Mutational analysis of a nanobody against ribosomal protein uS15

The site on bacterial small ribosomal subunit protein uS15 poses a mixed chemical problem. Its helices and loops present hydrophobic side chains among lysines, arginines and a few acidic residues, so a binder has to cover nonpolar surface while accommodating the charges beside it. The binder here is a nanobody (VHH) of 117 residues. All structures and effects on binding are computational predictions, and none has been measured.

Target sequence: MVLSVNDRKEIMGKFQASAADTGSPAVQVALITERIKYLSGHLKANPKDFAGERGLTKLVGQRKRLLSYLKKKDFAKYTQVTKELNLRK

Starting nanobody sequence: DVQLVESGGGVVQPGGSLRLSCVASGYISSIYQIGWYRQAPGKEREKVAHITLLGRTYYADSAKGRFTISRDESKNTVYLQMNSLRPEDTAAYYCRAKDYLTDAEYWGQGTLVTVSS

This is the structural model for those sequences.
Amino acid sequence: MVLSVNDRKEIMGKFQASAADTGSPAVQVALITERIKYLSGHLKANPKDFAGERGLTKLVGQRKRLLSYLKKKDFAKYTQVTKELNLRK
Amino acid sequence: DVQLVESGGGVVQPGGSLRLSCVASGYISSIYQIGWYRQAPGKEREKVAHITLLGRTYYADSAKGRFTISRDESKNTVYLQMNSLRPEDTAAYYCRAKDYLTDAEYWGQGTLVTVSS
Repeated sequence: MVLSVNDRKEIMGKFQASAADTGSPAVQVALITERIKYLSGHLKANPKDFAGERGLTKLVGQRKRLLSYLKKKDFAKYTQVTKELNLRK
Repeated sequence: DVQLVESGGGVVQPGGSLRLSCVASGYISSIYQIGWYRQAPGKEREKVAHITLLGRTYYADSAKGRFTISRDESKNTVYLQMNSLRPEDTAAYYCRAKDYLTDAEYWGQGTLVTVSS
């Protein structure tokens, strides 16, 4: 479930406010979204991986909490992230 | 979008049974959880049961042993079989679906269950 270095670099470039912005909520939402896509594909190929399914649920929950935080603290960034990742219409 | 249509509600006597159906349609390929919630008049909406992508189930304490959630993937339908119904089960029952791709949640319009003698 680990994103490649190039995938992480692309995501960070797209959502960073600066090069030092590696742990921001917006970057974390983007990285979690990519992990969710990866894990969902894995689960389709591995229908008895119940631990992985619990992992999917945890990742979705983590993303939801970060989005709620962004909505409260930086609505402009929240709007950018949800639009770019096609989340929460 | 995803649309959820509930059916199967009605009036039954205590001890009776009902089976609720929730038919999902639209863009459903990324739905990872479908569940049933209920809301009695003047009460908060509460979870009853849910079923996950791989078929794992969860039941609220009030539902354990009496209710069974199940899925027919060929019909895109989730069922709630309710047995040994009690007056306190009287509520509007709602289907809820969660989407991992868009982070959206969808609700049906509800179906009314009345348990009275």

Residues are numbered sequentially along each chain, without an antibody numbering scheme. In the starting model, the binder's CDR2 loop lies against target P47, F50 and E53, and Y32 of CDR1 contacts target V60. CDR3 reaches target I36, K37 and S40 and the basic residues R63, K64 and R88. Each step introduces mutations into the parent sequence, meaning the best design up to that point. All mutations are in the binder.

Step 1 introduces G55M and K98E, and predicted affinity rises. In CDR3, binder K98 has no stable partner, whereas E98 forms a salt bridge with target K64. Position 55 in CDR2 only grazes target E53, as either glycine or methionine. The charge reversal is therefore the likelier source of the gain, since it puts an acid in place of a base beside a target lysine. Both mutations enter the parent sequence.

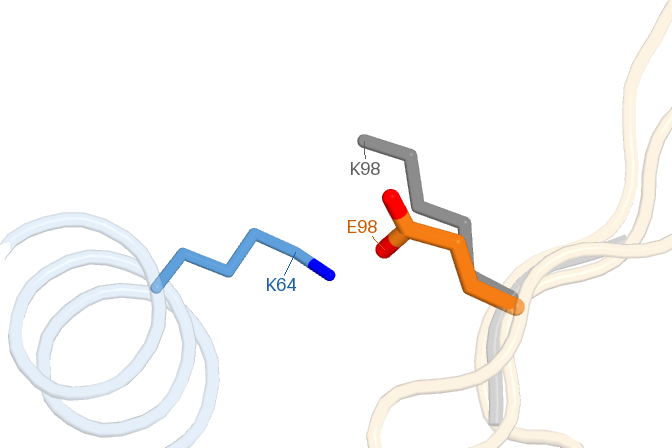
K98E beside target K64, with the old side chain in gray, the new one in orange and target residues in blue. In every panel, a dashed line is a polar contact in that particular model; the text follows the consensus of the predictions, so the two can differ.

Step 2 combines T52W with E98I, and predicted binding is greatly reduced. In the parent, binder T52 hydrogen-bonds to target E53, and binder E98 pairs with target K64. Tryptophan is much bulkier than threonine and isoleucine has no charge, so either could disturb a polar contact. The variant cannot be placed reliably on the target, and the parent is kept.

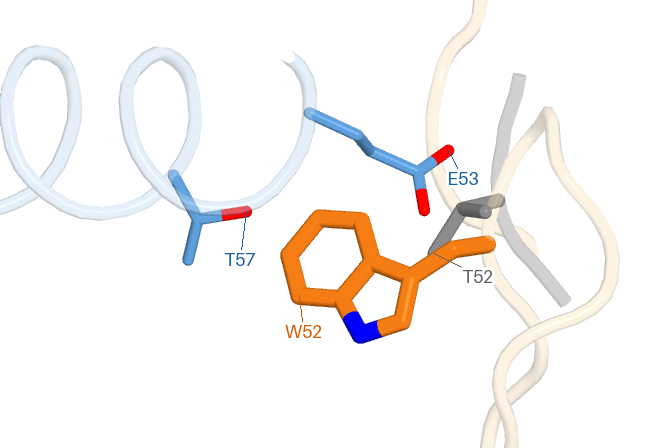
T52W with target E53 and T57.

With E98D and Y100D, step 3 ranks far lower. Binder Y100 lies against target I36 and S40, and its backbone hydrogen-bonds to target R63. Aspartate would replace that broad ring with a small charged group, while at position 98 it keeps the charge but shortens the reach toward target K64. These explanations are tentative because no dependable binding mode emerges. Neither mutation is retained.

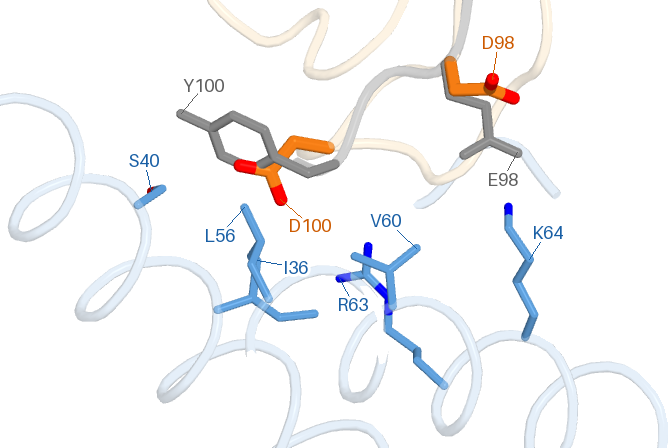
Y100D and E98D, overlaid on the parent's pose, with target I36, S40, L56, V60, R63 and K64.

In step 4, S29D and T102D are expected to hurt binding severely. Binder S29 in CDR1 is only marginally in contact with target K44. Binder T102 rests against target R88, and their backbones share a hydrogen bond. Acids near these basic residues might seem suitable, yet the modelled complex becomes uncertain, and the parent's contacts do not show why. The variant is dropped.

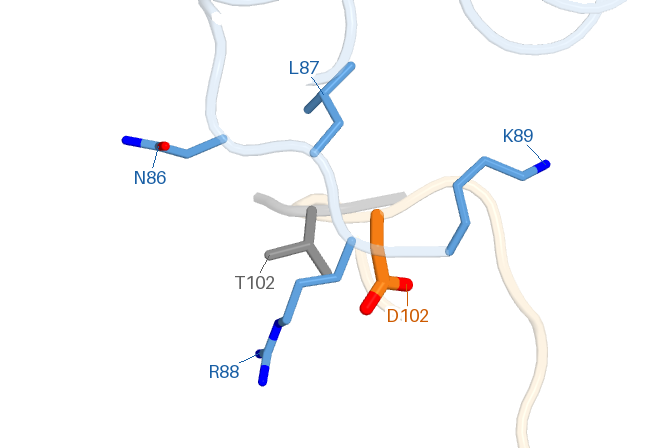
T102D with target N86, L87, R88 and K89.

Step 5 makes I31S and R56Q, and predicted binding is improved. In CDR1, I31 has no persistent contact, but the smaller S31 hydrogen-bonds to target S40. Binder Q56 keeps the arginine's contact with target F50, giving up a salt bridge to target E53 while removing a positive charge from beside target R54.

CDR3 also shifts. Binder Y100 moves from target I36 and S40 to target L56 and V60, the backbone of binder L101 gains a hydrogen bond to target R63, and binder D103 loses its salt bridge to that arginine. The gain could come from the new hydrogen bonds, reduced repulsion or the more hydrophobic seat for the tyrosine. Both mutations are carried forward.

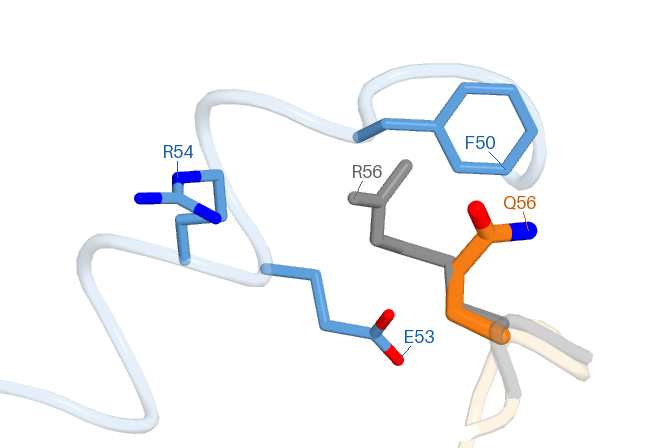
R56Q with target F50, E53 and R54.

Step 6 pairs E98V with T102D, and predicted affinity falls sharply. Binder V98 makes no lasting contact, so the salt bridge to target K64 is gone. Binder D102 preserves the backbone hydrogen bond with target R88. The lost charge pair is the visible explanation, although T102D also appears in step 4 and may carry its own cost. The parent is unchanged.

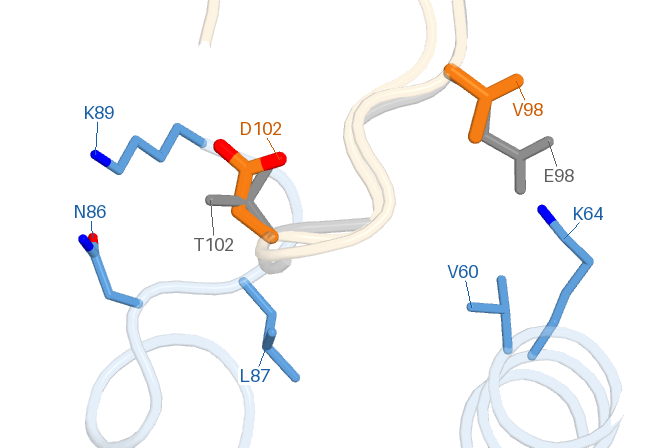
T102D and E98V with target V60, K64, N86, L87 and K89.

For S30E, Q56E and Y100D in step 7, predicted affinity is much lower. In the parent, binder S30 hydrogen-bonds to target K44, binder Q56 contacts target F50, and binder Y100 covers target L56 and V60. The variant has no well-defined pose. Carboxylates are costly to remove from water, so placing them against the nonpolar partners of positions 56 and 100 is a plausible cause. None of the mutations is kept.

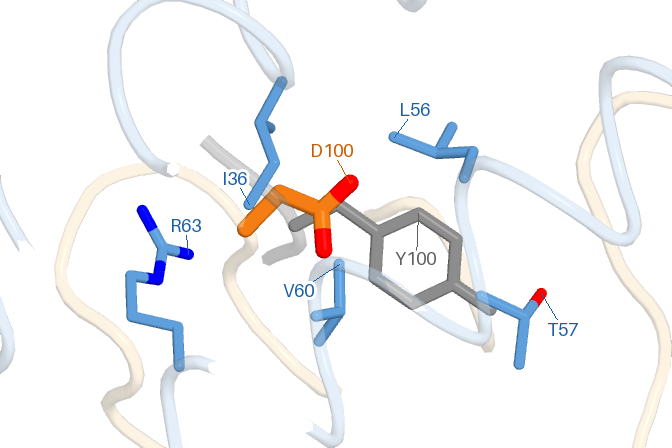
Y100D, superimposed on the parent's pose, with target I36, L56, T57, V60 and R63.

Step 8, carrying S30R and L54F, ranks well below the parent. Binder R30 loses the serine's hydrogen bond to target K44 and finds no replacement. Binder L54 fits among target L43, P47, F50 and E53, with a backbone hydrogen bond to E53, but F54 retains only a packing contact with E53. Neighboring CDR2 contacts also disappear, including that of binder Q56 with target F50. The rigid ring appears to unseat the loop, though the arginine may contribute, and the variant is discarded.

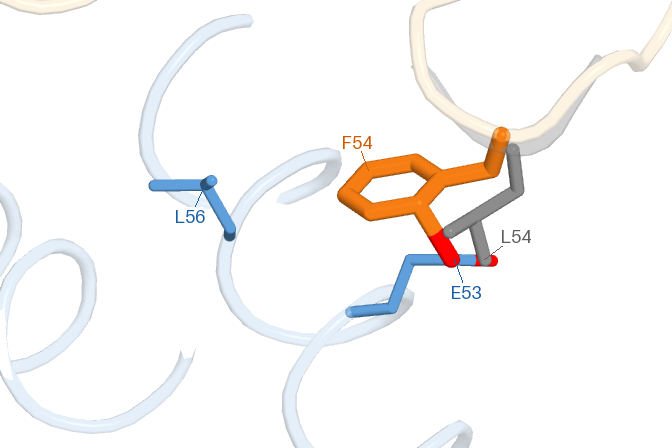
L54F with target E53 and L56, the parent binder being laid onto the variant's pose.

Step 9 introduces D103Y and A104N, with a large fall in predicted affinity. Binder D103 forms salt bridges with target K64 and R88, while binder A104 only brushes R88. Tyrosine cannot supply the negative charge that suits these basic side chains, which makes it the stronger suspect. No reliable complex is available to confirm this, and the parent stands.

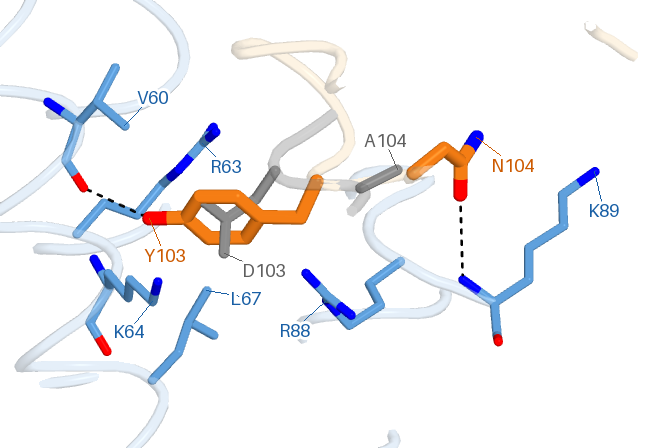
D103Y and A104N with target V60, R63, K64, L67, R88 and K89.

Step 10 combines L53I, Q56R and Y100M, and predicted affinity is higher. Binder I53 lies against target E53, whereas the leucine contacted target L43 and made a backbone hydrogen bond to E53. The restored binder R56 contacts target F50, as glutamine did, without recovering its earlier salt bridge. Binder M100 gives up target L56 but keeps target V60 and the backbone hydrogen bond to target R63, and binder L101 gains contact with target S40.

A flexible methionine may let CDR3 settle more closely, but the contacts do not clearly account for the gain. The return of arginine also cautions against treating glutamine 56 as essential. All three mutations pass into the parent sequence.

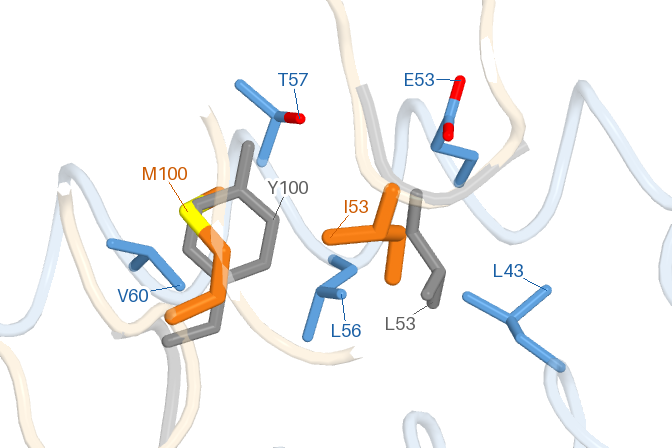
Y100M and L53I with target L43, E53, L56, T57 and V60.

In step 11, L54F and Y106R reduce predicted binding. Binder F54 contacts target L43 and E53 but loses P47, F50 and the backbone hydrogen bond to E53. Binder R106 hydrogen-bonds to the backbone of target K89, which the tyrosine scarcely reached, and binder R56 regains its salt bridge to target E53. These additions apparently fail to offset the altered fit at position 54 and lost packing by binder I53, L101 and D103. The variant is not adopted.

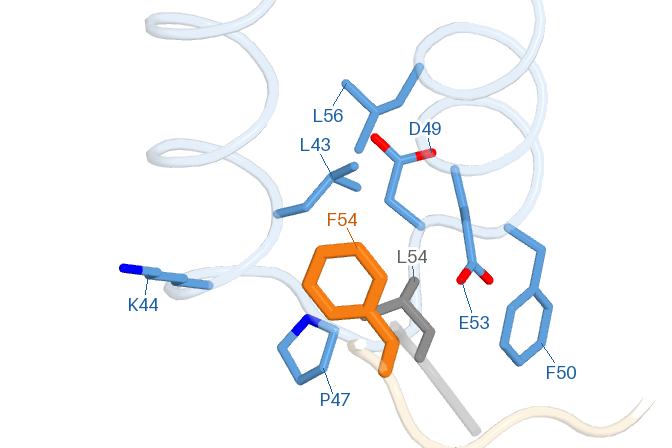
L54F with target L43, K44, P47, D49, F50, E53 and L56.

Step 12 makes L54I, R56I and L101Y, and the design ranks much lower. In the parent, binder L54 and R56 both contact target F50, and binder L101 lies against target I36 and S40. Isoleucine branches close to the backbone and tyrosine needs more room than leucine, so shape could be the problem in either loop. The binding mode is too uncertain to tell, and the parent is retained.

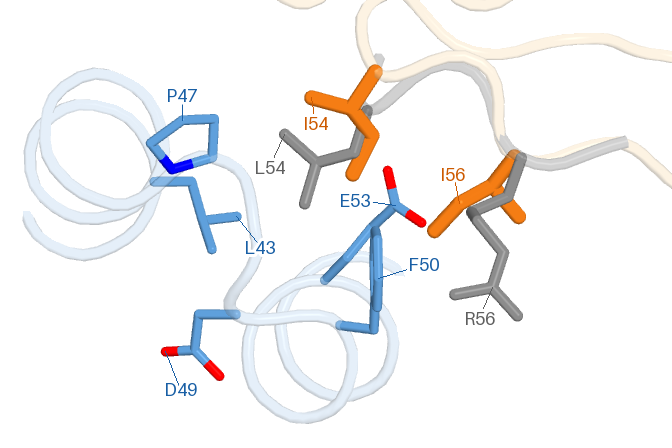
L54I and R56I, overlaid on the parent's pose, with target L43, P47, D49, F50 and E53.

T52N and A104H, in step 13, are expected to hurt substantially. Binder N52 still hydrogen-bonds to target E53 but lacks the threonine's packing against it. Binder H104 goes beyond alanine's slight contact, lying against target L87 and R88 and hydrogen-bonding to the L87 backbone. Meanwhile CDR2 rearranges: binder R56 hydrogen-bonds to the backbone of target P47, and binder L54 leaves P47 and F50 for target L43. That displacement may outweigh the new contacts. Neither mutation is carried forward.

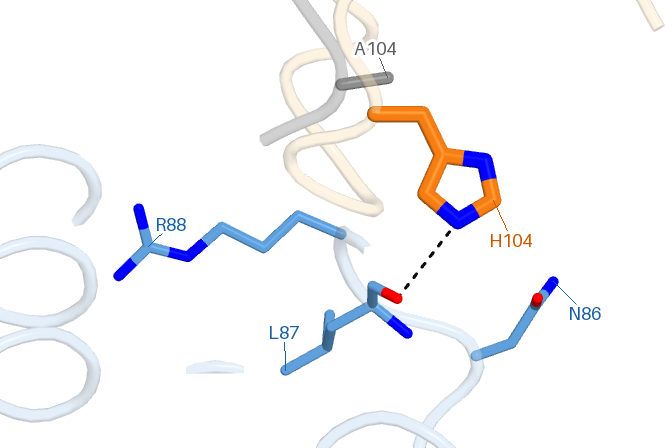
A104H with target N86, L87 and R88.

Step 14 introduces the conservative mutations I53V, L54I and D103E, and predicted affinity falls. Binder V53 loses contact with target E53 and only grazes target L56. Binder I54 keeps the leucine's packing partners and adds target L43, but loses the backbone hydrogen bond to target E53. The longer E103 retains the salt bridge to target R88 while exchanging that to K64 for one to R63. Geometry thus seems to matter even when chemical class is preserved. The parent is kept.

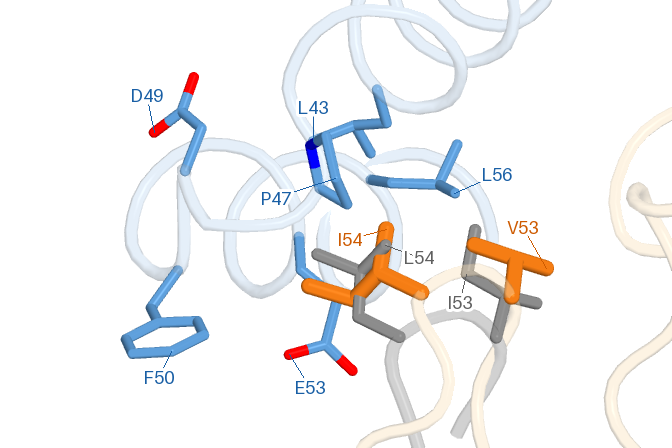
L54I and I53V with target L43, P47, D49, F50, E53 and L56.

With I53G and D103N in step 15, predicted binding is strongly reduced. Binder G53 has no side chain to lay against target E53 and may make CDR2 more flexible. Binder N103 hydrogen-bonds to target R63 but loses the salt bridges to target K64 and R88. Because asparagine is close to aspartate in size, this suggests a role for the charge itself, although the glycine may share the cost. The variant is set aside.

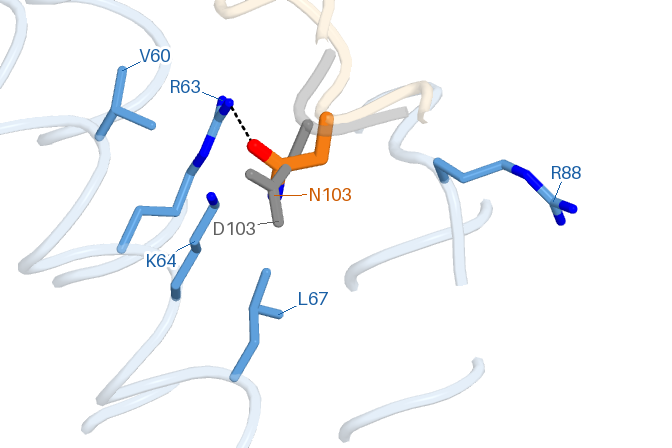
D103N with target V60, R63, K64, L67 and R88.

Step 16 combines E98S with A104V and ranks far below the parent. Serine cannot reproduce the salt bridge from binder E98 to target K64, and valine adds bulk where binder A104 lightly touches target R88. The variant's position on the target is unresolved, but the outcome agrees with the other replacements of E98. Both mutations are dropped.

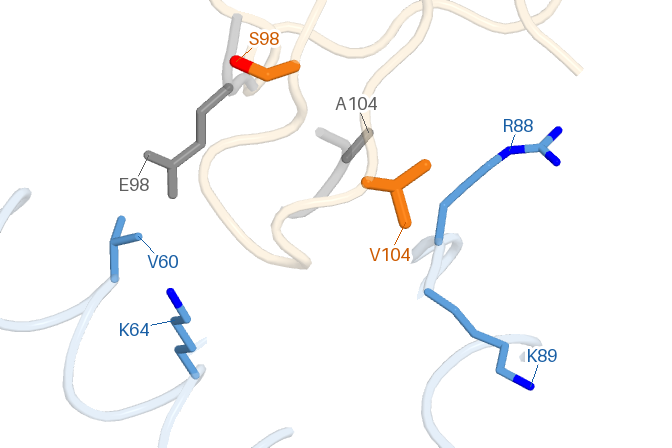
A104V and E98S with target V60, K64, R88 and K89.

In step 17, I34G, T52N and M100D lower predicted affinity greatly. Binder I34 has no regular target contact, so glycine there may act by loosening the nanobody's fold. The other mutations alter binder T52, a partner of target E53, and put a charge where binder M100 meets the hydrophobic target V60. As in the earlier variants with D100, no trustworthy pose results. The parent remains in place.

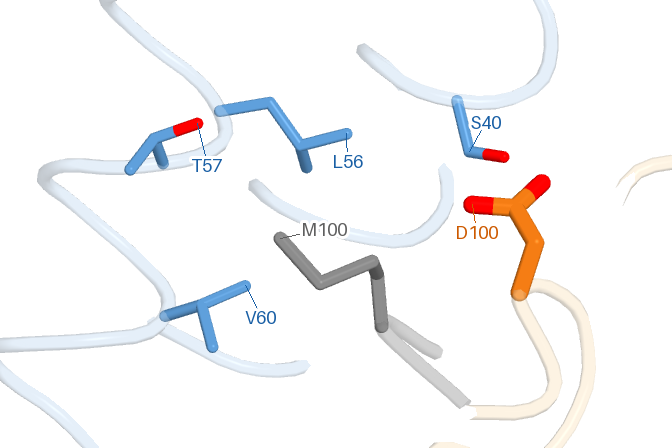
M100D, superimposed on the parent's pose, with target S40, L56, T57 and V60.

Step 18 makes I53W and M100Q, and predicted affinity is lower. Binder Q100 preserves the contact with target V60 and the backbone hydrogen bond to target R63. Binder W53 leaves target E53 for target L43 and K44, while binder L54 loses target F50 and its backbone hydrogen bond to E53. Binder S30 and S31 gain hydrogen bonds to target K44 and S40, respectively. The pattern points more to tryptophan displacing CDR2 than to the glutamine, but neither is retained.

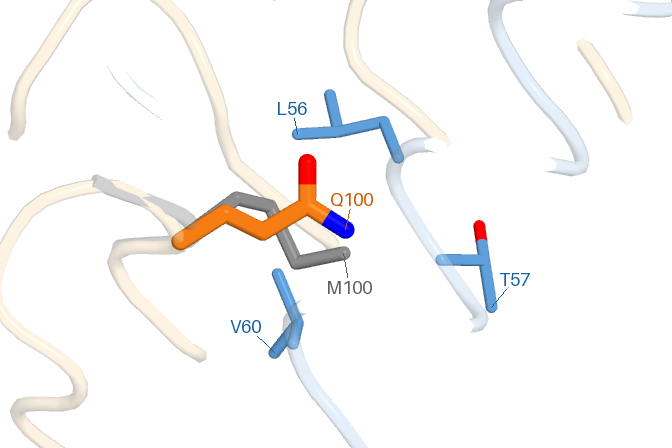
M100Q with target L56, T57 and V60.

Step 19 introduces T52F, L54F and M100Q, and predicted binding is greatly reduced. Binder F52 lies against target E53 and L56 but cannot make the threonine's hydrogen bond. Binder F54 moves to target L43 and K44, abandoning P47, F50 and E53. Binder Q100 again keeps the methionine's contacts, and binder R56 gains a salt bridge to target E53. The aromatic rings probably disrupt the fit of CDR2, and the variant is not taken up.

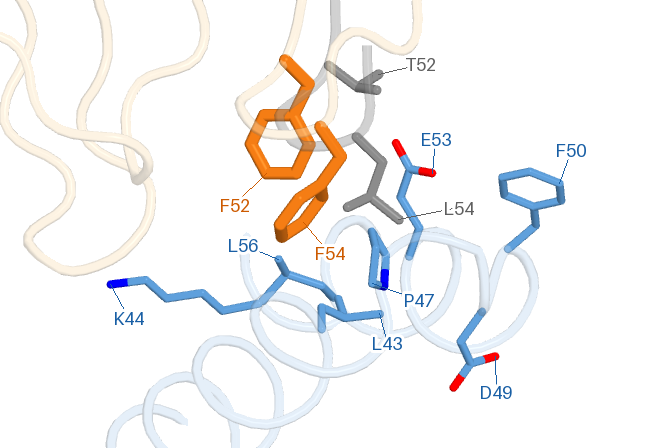
L54F and T52F with target L43, K44, P47, D49, F50, E53 and L56.

The best design is the parent sequence established in step 10. It differs from the start by I31S, L53I, G55M, K98E and Y100M, with position 56 returned to arginine. It ranks far higher than the starting nanobody, and its interface is predicted with confidence.

Final nanobody sequence: DVQLVESGGGVVQPGGSLRLSCVASGYISSSYQIGWYRQAPGKEREKVAHITILMRTYYADSAKGRFTISRDESKNTVYLQMNSLRPEDTAAYYCRAEDMLTDAEYWGQGTLVTVSS

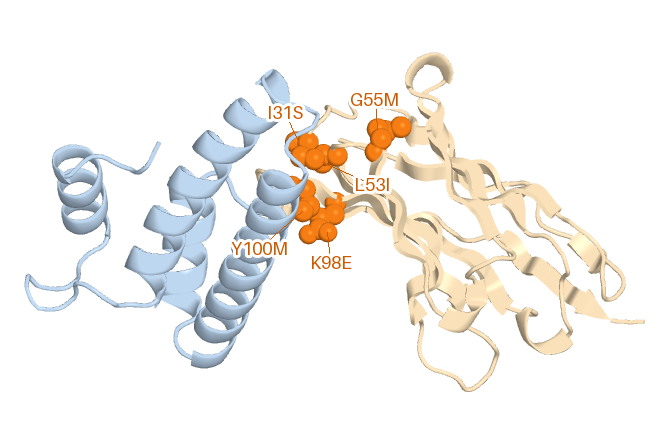
The final complex, with the target in pale blue, the binder in pale orange and side chains that differ from the start as orange spheres.

Because no mutation is tested alone, the preferences at individual positions are inferences. In CDR2, the predictions favor a compact hydrogen-bonding threonine at 52 and an isoleucine at 53 against target E53. They favor leucine at 54, where it fits against target P47 and F50 with its backbone bonded to E53. Position 56 can contact target F50 as arginine or glutamine.

In CDR3, the predictions favor glutamate at 98 for target K64 and aspartate at 103 for target K64 and R88. Between these acids, they favor an uncharged side chain such as methionine at 100 against target V60, leucine at 101 against target I36 and S40, and threonine at 102. The backbone of this stretch hydrogen-bonds to target R63 and R88.

The predictions disfavor aromatic residues at binder positions 52 to 54, aspartate at 100 or 102, and removal or resizing of the acids at 98 and 103. New peripheral contacts do not appear to compensate when binder L54 is displaced from target P47 and F50.